Antibody swaps against a DUF5666 domain

A leucine on one strand of the target, a DUF5666 domain-containing protein from Betaproteobacteria, meets the heavy chain of an antibody Fv. Nothing here is measured: every structure and outcome comes from a structure prediction model.

Target: MLRYSLQNHIAIVVAAAFTATATNTAHSAPSFQVKVENKCASPVPFVIQKKGSSLNTSLPPRTSATHSLEAGDRISVGRALVHTVSSASTKQPVIVCKK

Starting design: VH: EVQLVQSGAEVKKPGESLKISCKGSGYISDKTRIGWVRQMPGKGLEWMGIIILTSSKTRYSPSFQGQVTISADKSISTAYLQWSSLKASDTAMYYCARSEYDSGYFNFWGQGTLVTVSS VL: DIVMTQSPDSLAVSLGERATINCKSSQSLLKKKWKLNMLAWYQQKPGQPPKLLIYWASFRYSGVPDRFSGSGSGTDFTLTISSLQAEDVAVYYCQQSLQYPSTFGQGTKVEIK

This is the structural model for those sequences.
Amino acid sequence: MLRYSLQNHIAIVVAAAFTATATNTAHSAPSFQVKVENKCASPVPFVIQKKGSSLNTSLPPRTSATHSLEAGDRISVGRALVHTVSSASTKQPVIVCKK
Amino acid sequence: EVQLVQSGAEVKKPGESLKISCKGSGYISDKTRIGWVRQMPGKGLEWMGIIILTSSKTRYSPSFQGQVTISADKSISTAYLQWSSLKASDTAMYYCARSEYDSGYFNFWGQGTLVTVSS
Amino acid sequence: DIVMTQSPDSLAVSLGERATINCKSSQSLLKKKWKLNMLAWYQQKPGQPPKLLIYWASFRYSGVPDRFSGSGSGTDFTLTISSLQAEDVAVYYCQQSLQYPSTFGQGTKVEIK
Repeated sequence: MLRYSLQNHIAIVVAAAFTATATNTAHSAPSFQVKVENKCASPVPFVIQKKGSSLNTSLPPRTSATHSLEAGDRISVGRALVHTVSSASTKQPVIVCKK
Repeated sequence: EVQLVQSGAEVKKPGESLKISCKGSGYISDKTRIGWVRQMPGKGLEWMGIIILTSSKTRYSPSFQGQVTISADKSISTAYLQWSSLKASDTAMYYCARSEYDSGYFNFWGQGTLVTVSS
Repeated sequence: DIVMTQSPDSLAVSLGERATINCKSSQSLLKKKWKLNMLAWYQQKPGQPPKLLIYWASFRYSGVPDRFSGSGSGTDFTLTISSLQAEDVAVYYCQQSLQYPSTFGQGTKVEIK
């Protein structure tokens, strides 16, 4: 009885705190403007992997594009992981192809 | 996986208005373009126009300029195709399709929305 | 507008044989800045939306079987299915994206002979 009553009280407090945390996570996580750059004279197929989804695309030769990405998003070329996004990813371009 | 989910089939009468939707699930880039493509029964594909989701800038095929409105709500990753006054000749399958940057090709397609306009 | 003309309008090919579809544009599709031909190929099976096969004339999209290949440049382009399978029965469209409005070819229906 005491443990069940305490567990119910703890669950209410945890649920309230978890609800507040879930409310904060119900909004989009912060996005970073990440510049992805192809320095090669040929196009480069690449993949942006997000939690629960992926984008397969290709950058034209000597082109860059800015993506709004979240921490933990991954950028790959073929099977090779090139970058995992963090707040620091805004500091310089993610290079998907070099000469 | 990126998916484009369109609103359901519509049966309308001439003169009625209609707005159909195309919602992107998964990642939508700030550089993502959504195009609309008409396919009349038994016919080929017709490029109607595109919208850049982040800026709402549009380009229309001359054949559709002034006939439809393409719009977007970037907060919900959704593009729209709208008629103010439907005609029987608007009976067709309407696809939305996605391209990245100015790449020009459509790498993802919605399932289509069948619009039937009859008296 | 750039007119896209496919040939033939329909094509019957035996299983395992080569299918060849041609697409001609009324003007060059070369985007000089990228040195790429702005031409894509799509497959549309009955009751389904189109599916991207080839982009920029010769690049096979992710997940597309390697029996599909694209070639050509300028105004003359070819889609080749090296060994036709039963699931390849579809209508195939070319599309130019060099300039607005983007335009599609009229389609080529591929059937089993």

Numbering runs sequentially along each chain. H: and L: mark the antibody's heavy and light chains, and residues without a prefix, such as that leucine, Leu55, are the target's. Each round is compared with the working design, the best so far, which is initially the starting design.

Q: L:Leu36 in CDR-L1 and L:Phe59 in CDR-L2 both rest on Pro43. What does L:Leu36→Gln/L:Phe59→Ile do?

A: It ranks far lower, and the model cannot place the antibody with confidence. Proline's ring suits nonpolar and aromatic partners, so a polar amide and a lost aromatic face may weaken this patch, though neither swap is tested alone.

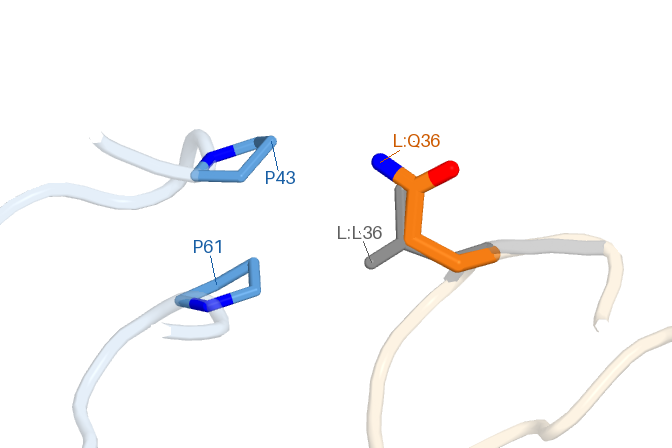
L:Leu36→Gln near Pro43 and Pro61, with the old side chain gray, the new one orange and target residues blue. Throughout, dashed lines are the polar contacts of just the one model drawn; only those that persist from model to model count as bonds in the text.

Q: The framework residue L:Tyr55 lies against Ser58. How does L:Tyr55→Phe fare?

A: The variant ranks far lower, with no reliable pose. Only a hydroxyl is removed, which suggests that this group matters beside the polar serine.

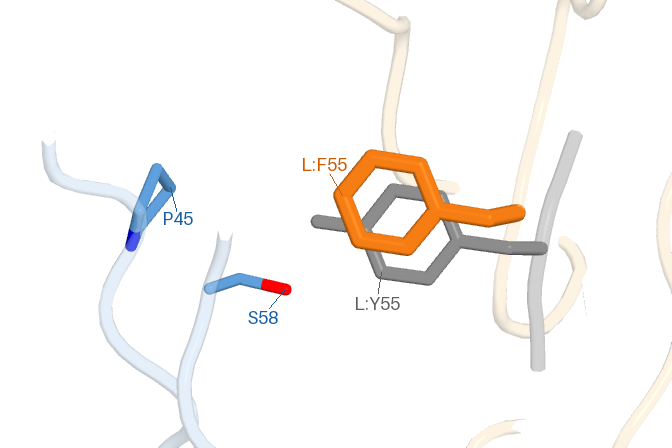
L:Tyr55→Phe with Pro45 and Ser58.

Q: H:Tyr27 in CDR-H1 touches Lys50, Leu55 and His67, and hydrogen bonds to the histidine. What about H:Tyr27→Lys?

A: It falls far lower in rank, and its placement is uncertain. Lysine lacks a broad packing face and brings positive charge near Lys50, either of which could hurt.

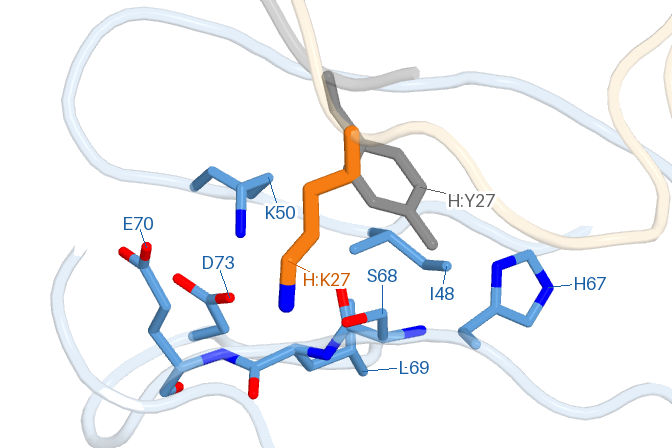
H:Tyr27→Lys, overlaid on the earlier pose, with Ile48, Lys50 and His67.

Q: H:Tyr101 in CDR-H3 contacts Leu59, Ala65 and His67, with a hydrogen bond to the last. What happens with H:Tyr101→Met/L:Tyr55→Arg, which also replaces the ring on Ser58?

A: The pair ranks lower, without a dependable pose. Losing L:Tyr55 could be enough to explain this, but the swaps cannot be separated.

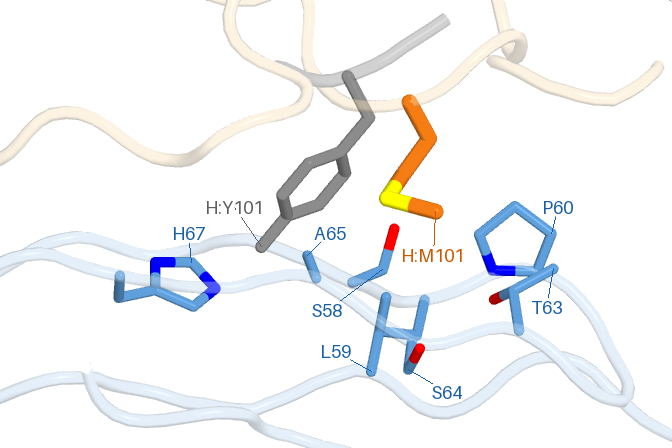
H:Tyr101→Met with Leu59, Ala65 and His67.

Q: H:Asn107, also in CDR-H3, hydrogen bonds to the backbone of Asn56. How does H:Tyr101→Asp/H:Asn107→Glu do, replacing both it and the tyrosine by Leu59?

A: This ranks far lower, and no convincing complex emerges. The new acids may be costly to bury, and glutamate cannot donate a hydrogen bond as asparagine can.

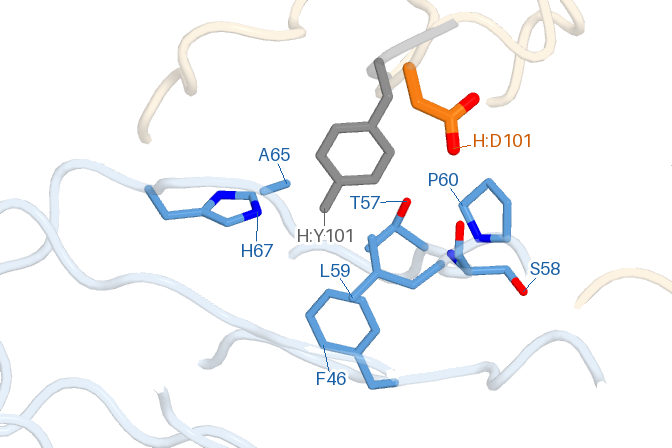
H:Tyr101→Asp, overlaid on the earlier pose, with Leu59, Ala65 and His67.

Q: H:Asp30 in CDR-H1 only grazes Gln33, while L:Phe59 covers Pro43. What comes of H:Asp30→Ser/L:Phe59→Ser?

A: The result ranks far lower, with the pose in doubt. Uncovering Pro43 is a plausible cause, although the aspartate swap may contribute.

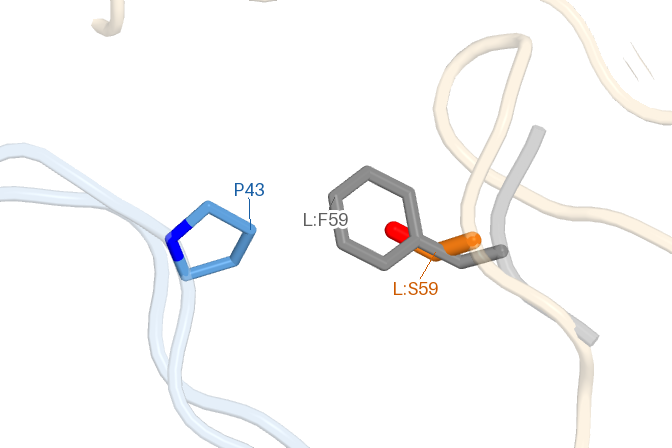
L:Phe59→Ser beside Pro43.

Q: L:Tyr61 in CDR-L2 leans on Asn56. Does L:Tyr61→His change anything?

A: The rank is about the same, so the tyrosine stays. Histidine makes no lasting contact with the target, suggesting that this packing adds little.

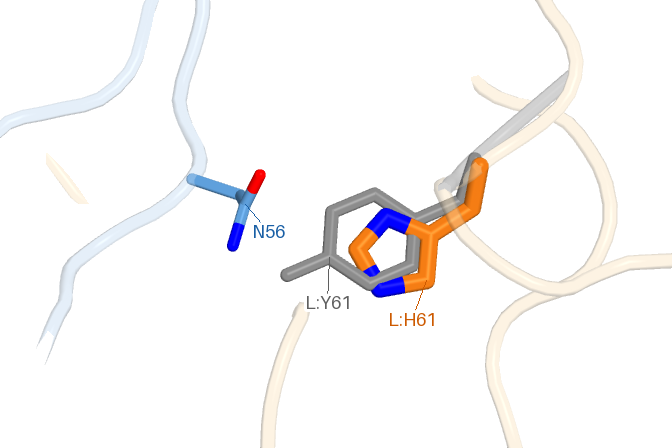
L:Tyr61→His beside Asn56.

Q: H:Tyr105 in CDR-H3 brushes Thr57 and Ser58. Where does H:Tyr105→Ser land?

A: It is roughly level and is not kept. The serine has no steady partner, while H:Ser29 now meets His67 and H:Asp30 hydrogen bonds to the backbone of Thr66. The ring seems dispensable, and the added contacts bring no net gain.

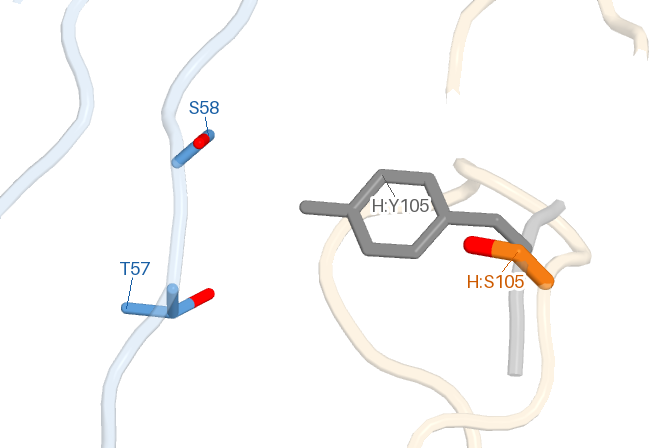
H:Tyr105→Ser with Thr57 and Ser58.

Q: What does L:Tyr55→Asn do to the position against Ser58?

A: It ranks lower. Asparagine holds no consistent contact with the target and, though polar, is probably too short to stand in for tyrosine.

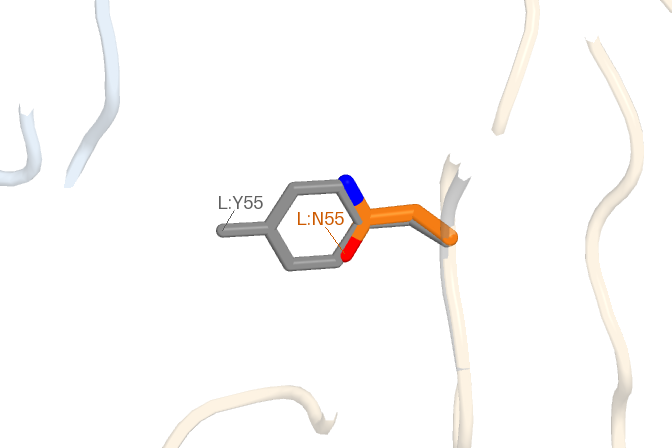
L:Tyr55→Asn, with the old binder overlaid on the new pose and no target residue near enough to draw.

Q: H:Ser29 lightly touches Thr66 and His67, near where H:Tyr27 meets Lys50, Leu55 and His67. How does H:Tyr27→Phe/H:Ser29→Trp fare?

A: Together they rank far lower and leave the pose unresolved. Tryptophan may crowd the strand, or the lost hydrogen bond to His67 may matter; this round cannot say which.

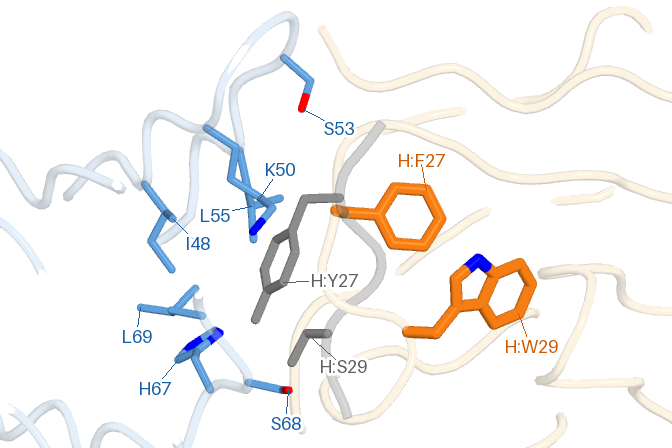
H:Tyr27→Phe/H:Ser29→Trp, overlaid on the earlier pose, with Lys50, Leu55 and His67.

Q: What follows when L:Tyr55→Ser/L:Phe59→Thr replaces the rings on Ser58 and Pro43?

A: The design ranks far lower, with no trustworthy placement. Both replacements are small and polar, and probably cannot cover the same surface.

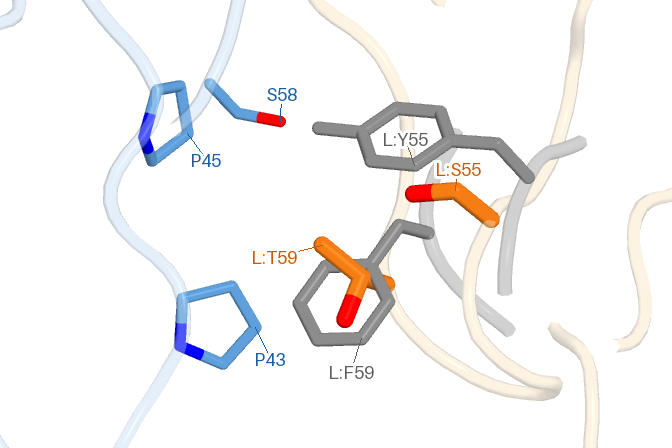
L:Tyr55→Ser/L:Phe59→Thr with Pro43, Pro45 and Ser58.

Q: And L:Tyr55→Val, again at the contact with Ser58?

A: Valine ranks far lower, and the model settles on no pose. It has neither reach nor a hydroxyl, and the swaps here together suggest that the position needs both.

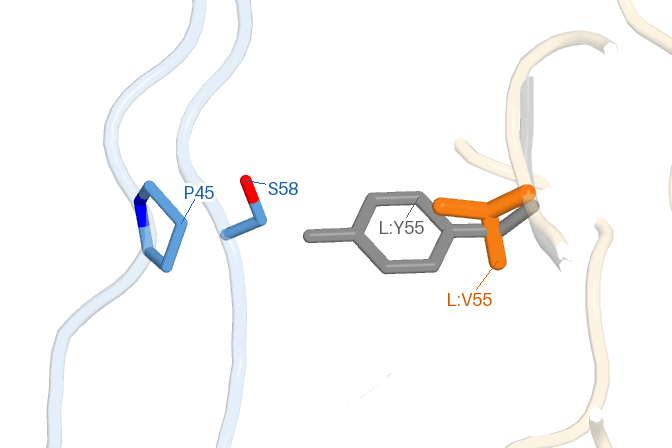
L:Tyr55→Val, overlaid on the earlier pose, with Pro45 and Ser58.

Q: H:Tyr101 sits on Leu59, Ala65 and His67, while L:Tyr100 in CDR-L3 has no regular target contact. What does H:Tyr101→Ser/L:Tyr100→Pro do?

A: It ranks higher, and both swaps enter the working design. The serine just brushes Pro60, and the proline has no steady partner. H:Ser29 now packs against His67, and H:Asp30 meets Ala65 and forms a backbone hydrogen bond with Thr66. A small, neutral residue may let CDR-H1 settle along that strand. However, similar contacts brought no gain with H:Tyr105→Ser, and the proline may play a part.

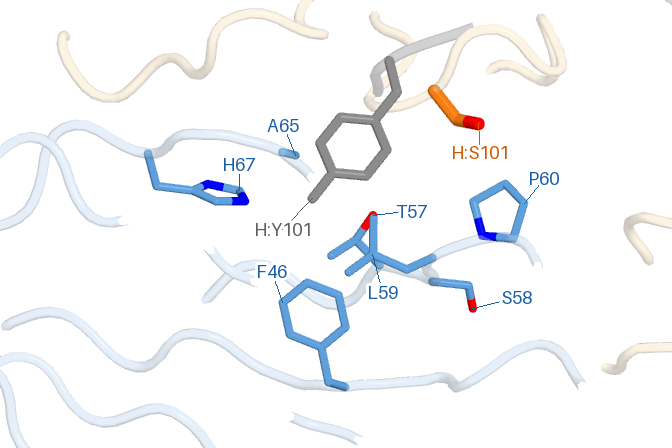
H:Tyr101→Ser with Leu59, Pro60, Ala65 and His67.

Q: H:Ile52 in CDR-H2 makes no persistent contact with the target. What is the effect of H:Ile52→Leu?

A: The variant ranks higher and is carried forward. Leucine makes no persistent contact either, so the interface offers no explanation.

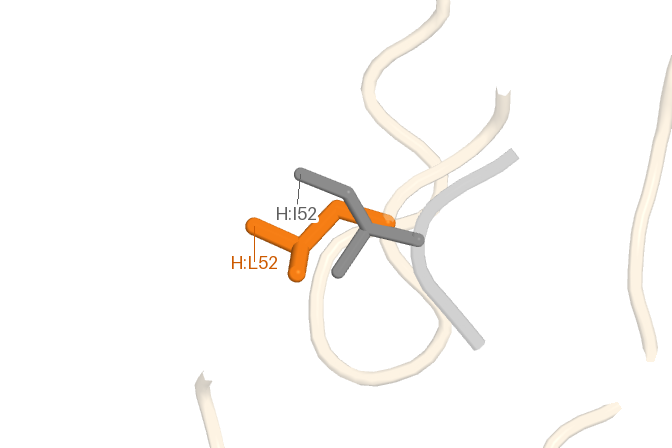
H:Ile52→Leu, with no target residue near enough to draw.

Q: H:Tyr27 now touches Lys50, Ser54 and Leu55 and hydrogen bonds to Ser53. How does H:Tyr27→Phe do?

A: It ranks higher and joins the working design. Phenylalanine gives up the hydrogen bonds but packs against Ile48, Lys50, Ser53, Ser54 and Leu55, a patch that seems to suit a nonpolar ring. This casts suspicion on the tryptophan in the earlier pair, although the surrounding design has since changed.

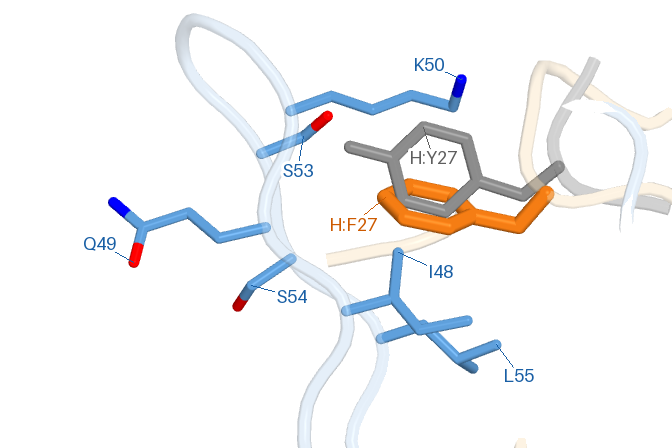
H:Tyr27→Phe with Ile48, Lys50, Ser53, Ser54 and Leu55.

The best design overall carries H:Tyr27→Phe/H:Ile52→Leu/H:Tyr101→Ser/L:Tyr100→Pro. It ranks far higher than the start, and its interface is predicted with confidence.

Final design: VH: EVQLVQSGAEVKKPGESLKISCKGSGFISDKTRIGWVRQMPGKGLEWMGIILLTSSKTRYSPSFQGQVTISADKSISTAYLQWSSLKASDTAMYYCARSESDSGYFNFWGQGTLVTVSS VL: DIVMTQSPDSLAVSLGERATINCKSSQSLLKKKWKLNMLAWYQQKPGQPPKLLIYWASFRYSGVPDRFSGSGSGTDFTLTISSLQAEDVAVYYCQQSLQPPSTFGQGTKVEIK

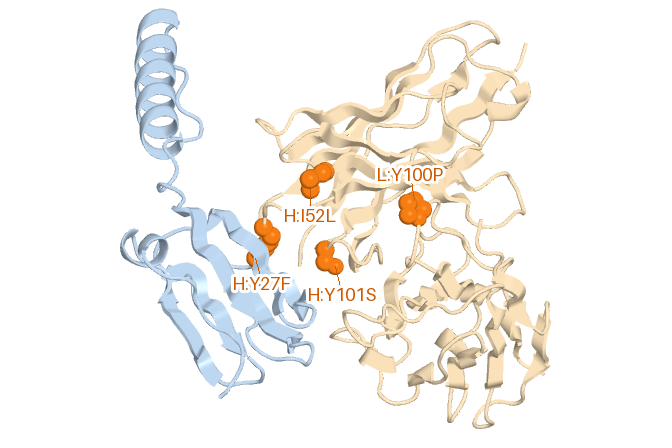
The final complex, with the target pale blue, the binder pale orange and side chains that differ from the start as orange spheres.

What does this target want? On the heavy chain, the predictions favor an aromatic ring at H:27, best as phenylalanine in the final setting, which surrounds Leu55 together with H:Val2, H:Glu100 and H:Phe108. They also favor CDR-H1 lying along Ala65 to Ser68, with backbone hydrogen bonds from H:Ile28 and H:Asp30 and a small residue at H:29. Serine at H:101 is favored alongside proline at L:100, as is leucine at H:52.

On the light chain, they favor tyrosine at L:55, which in the final model both packs against Ser58 and hydrogen bonds to it. The prolines take nonpolar and aromatic cover: L:Leu36, L:Trp56 and L:Phe59 on Pro43, and L:Trp34 on Pro60 and Pro61. L:61 and H:105 appear more tolerant.

The predictions argue against replacing L:Tyr55 or putting lysine at H:27. On the weaker evidence of paired swaps, they also discourage stripping the cover from Pro43, adding bulk at H:29, and placing acids at H:101 and H:107.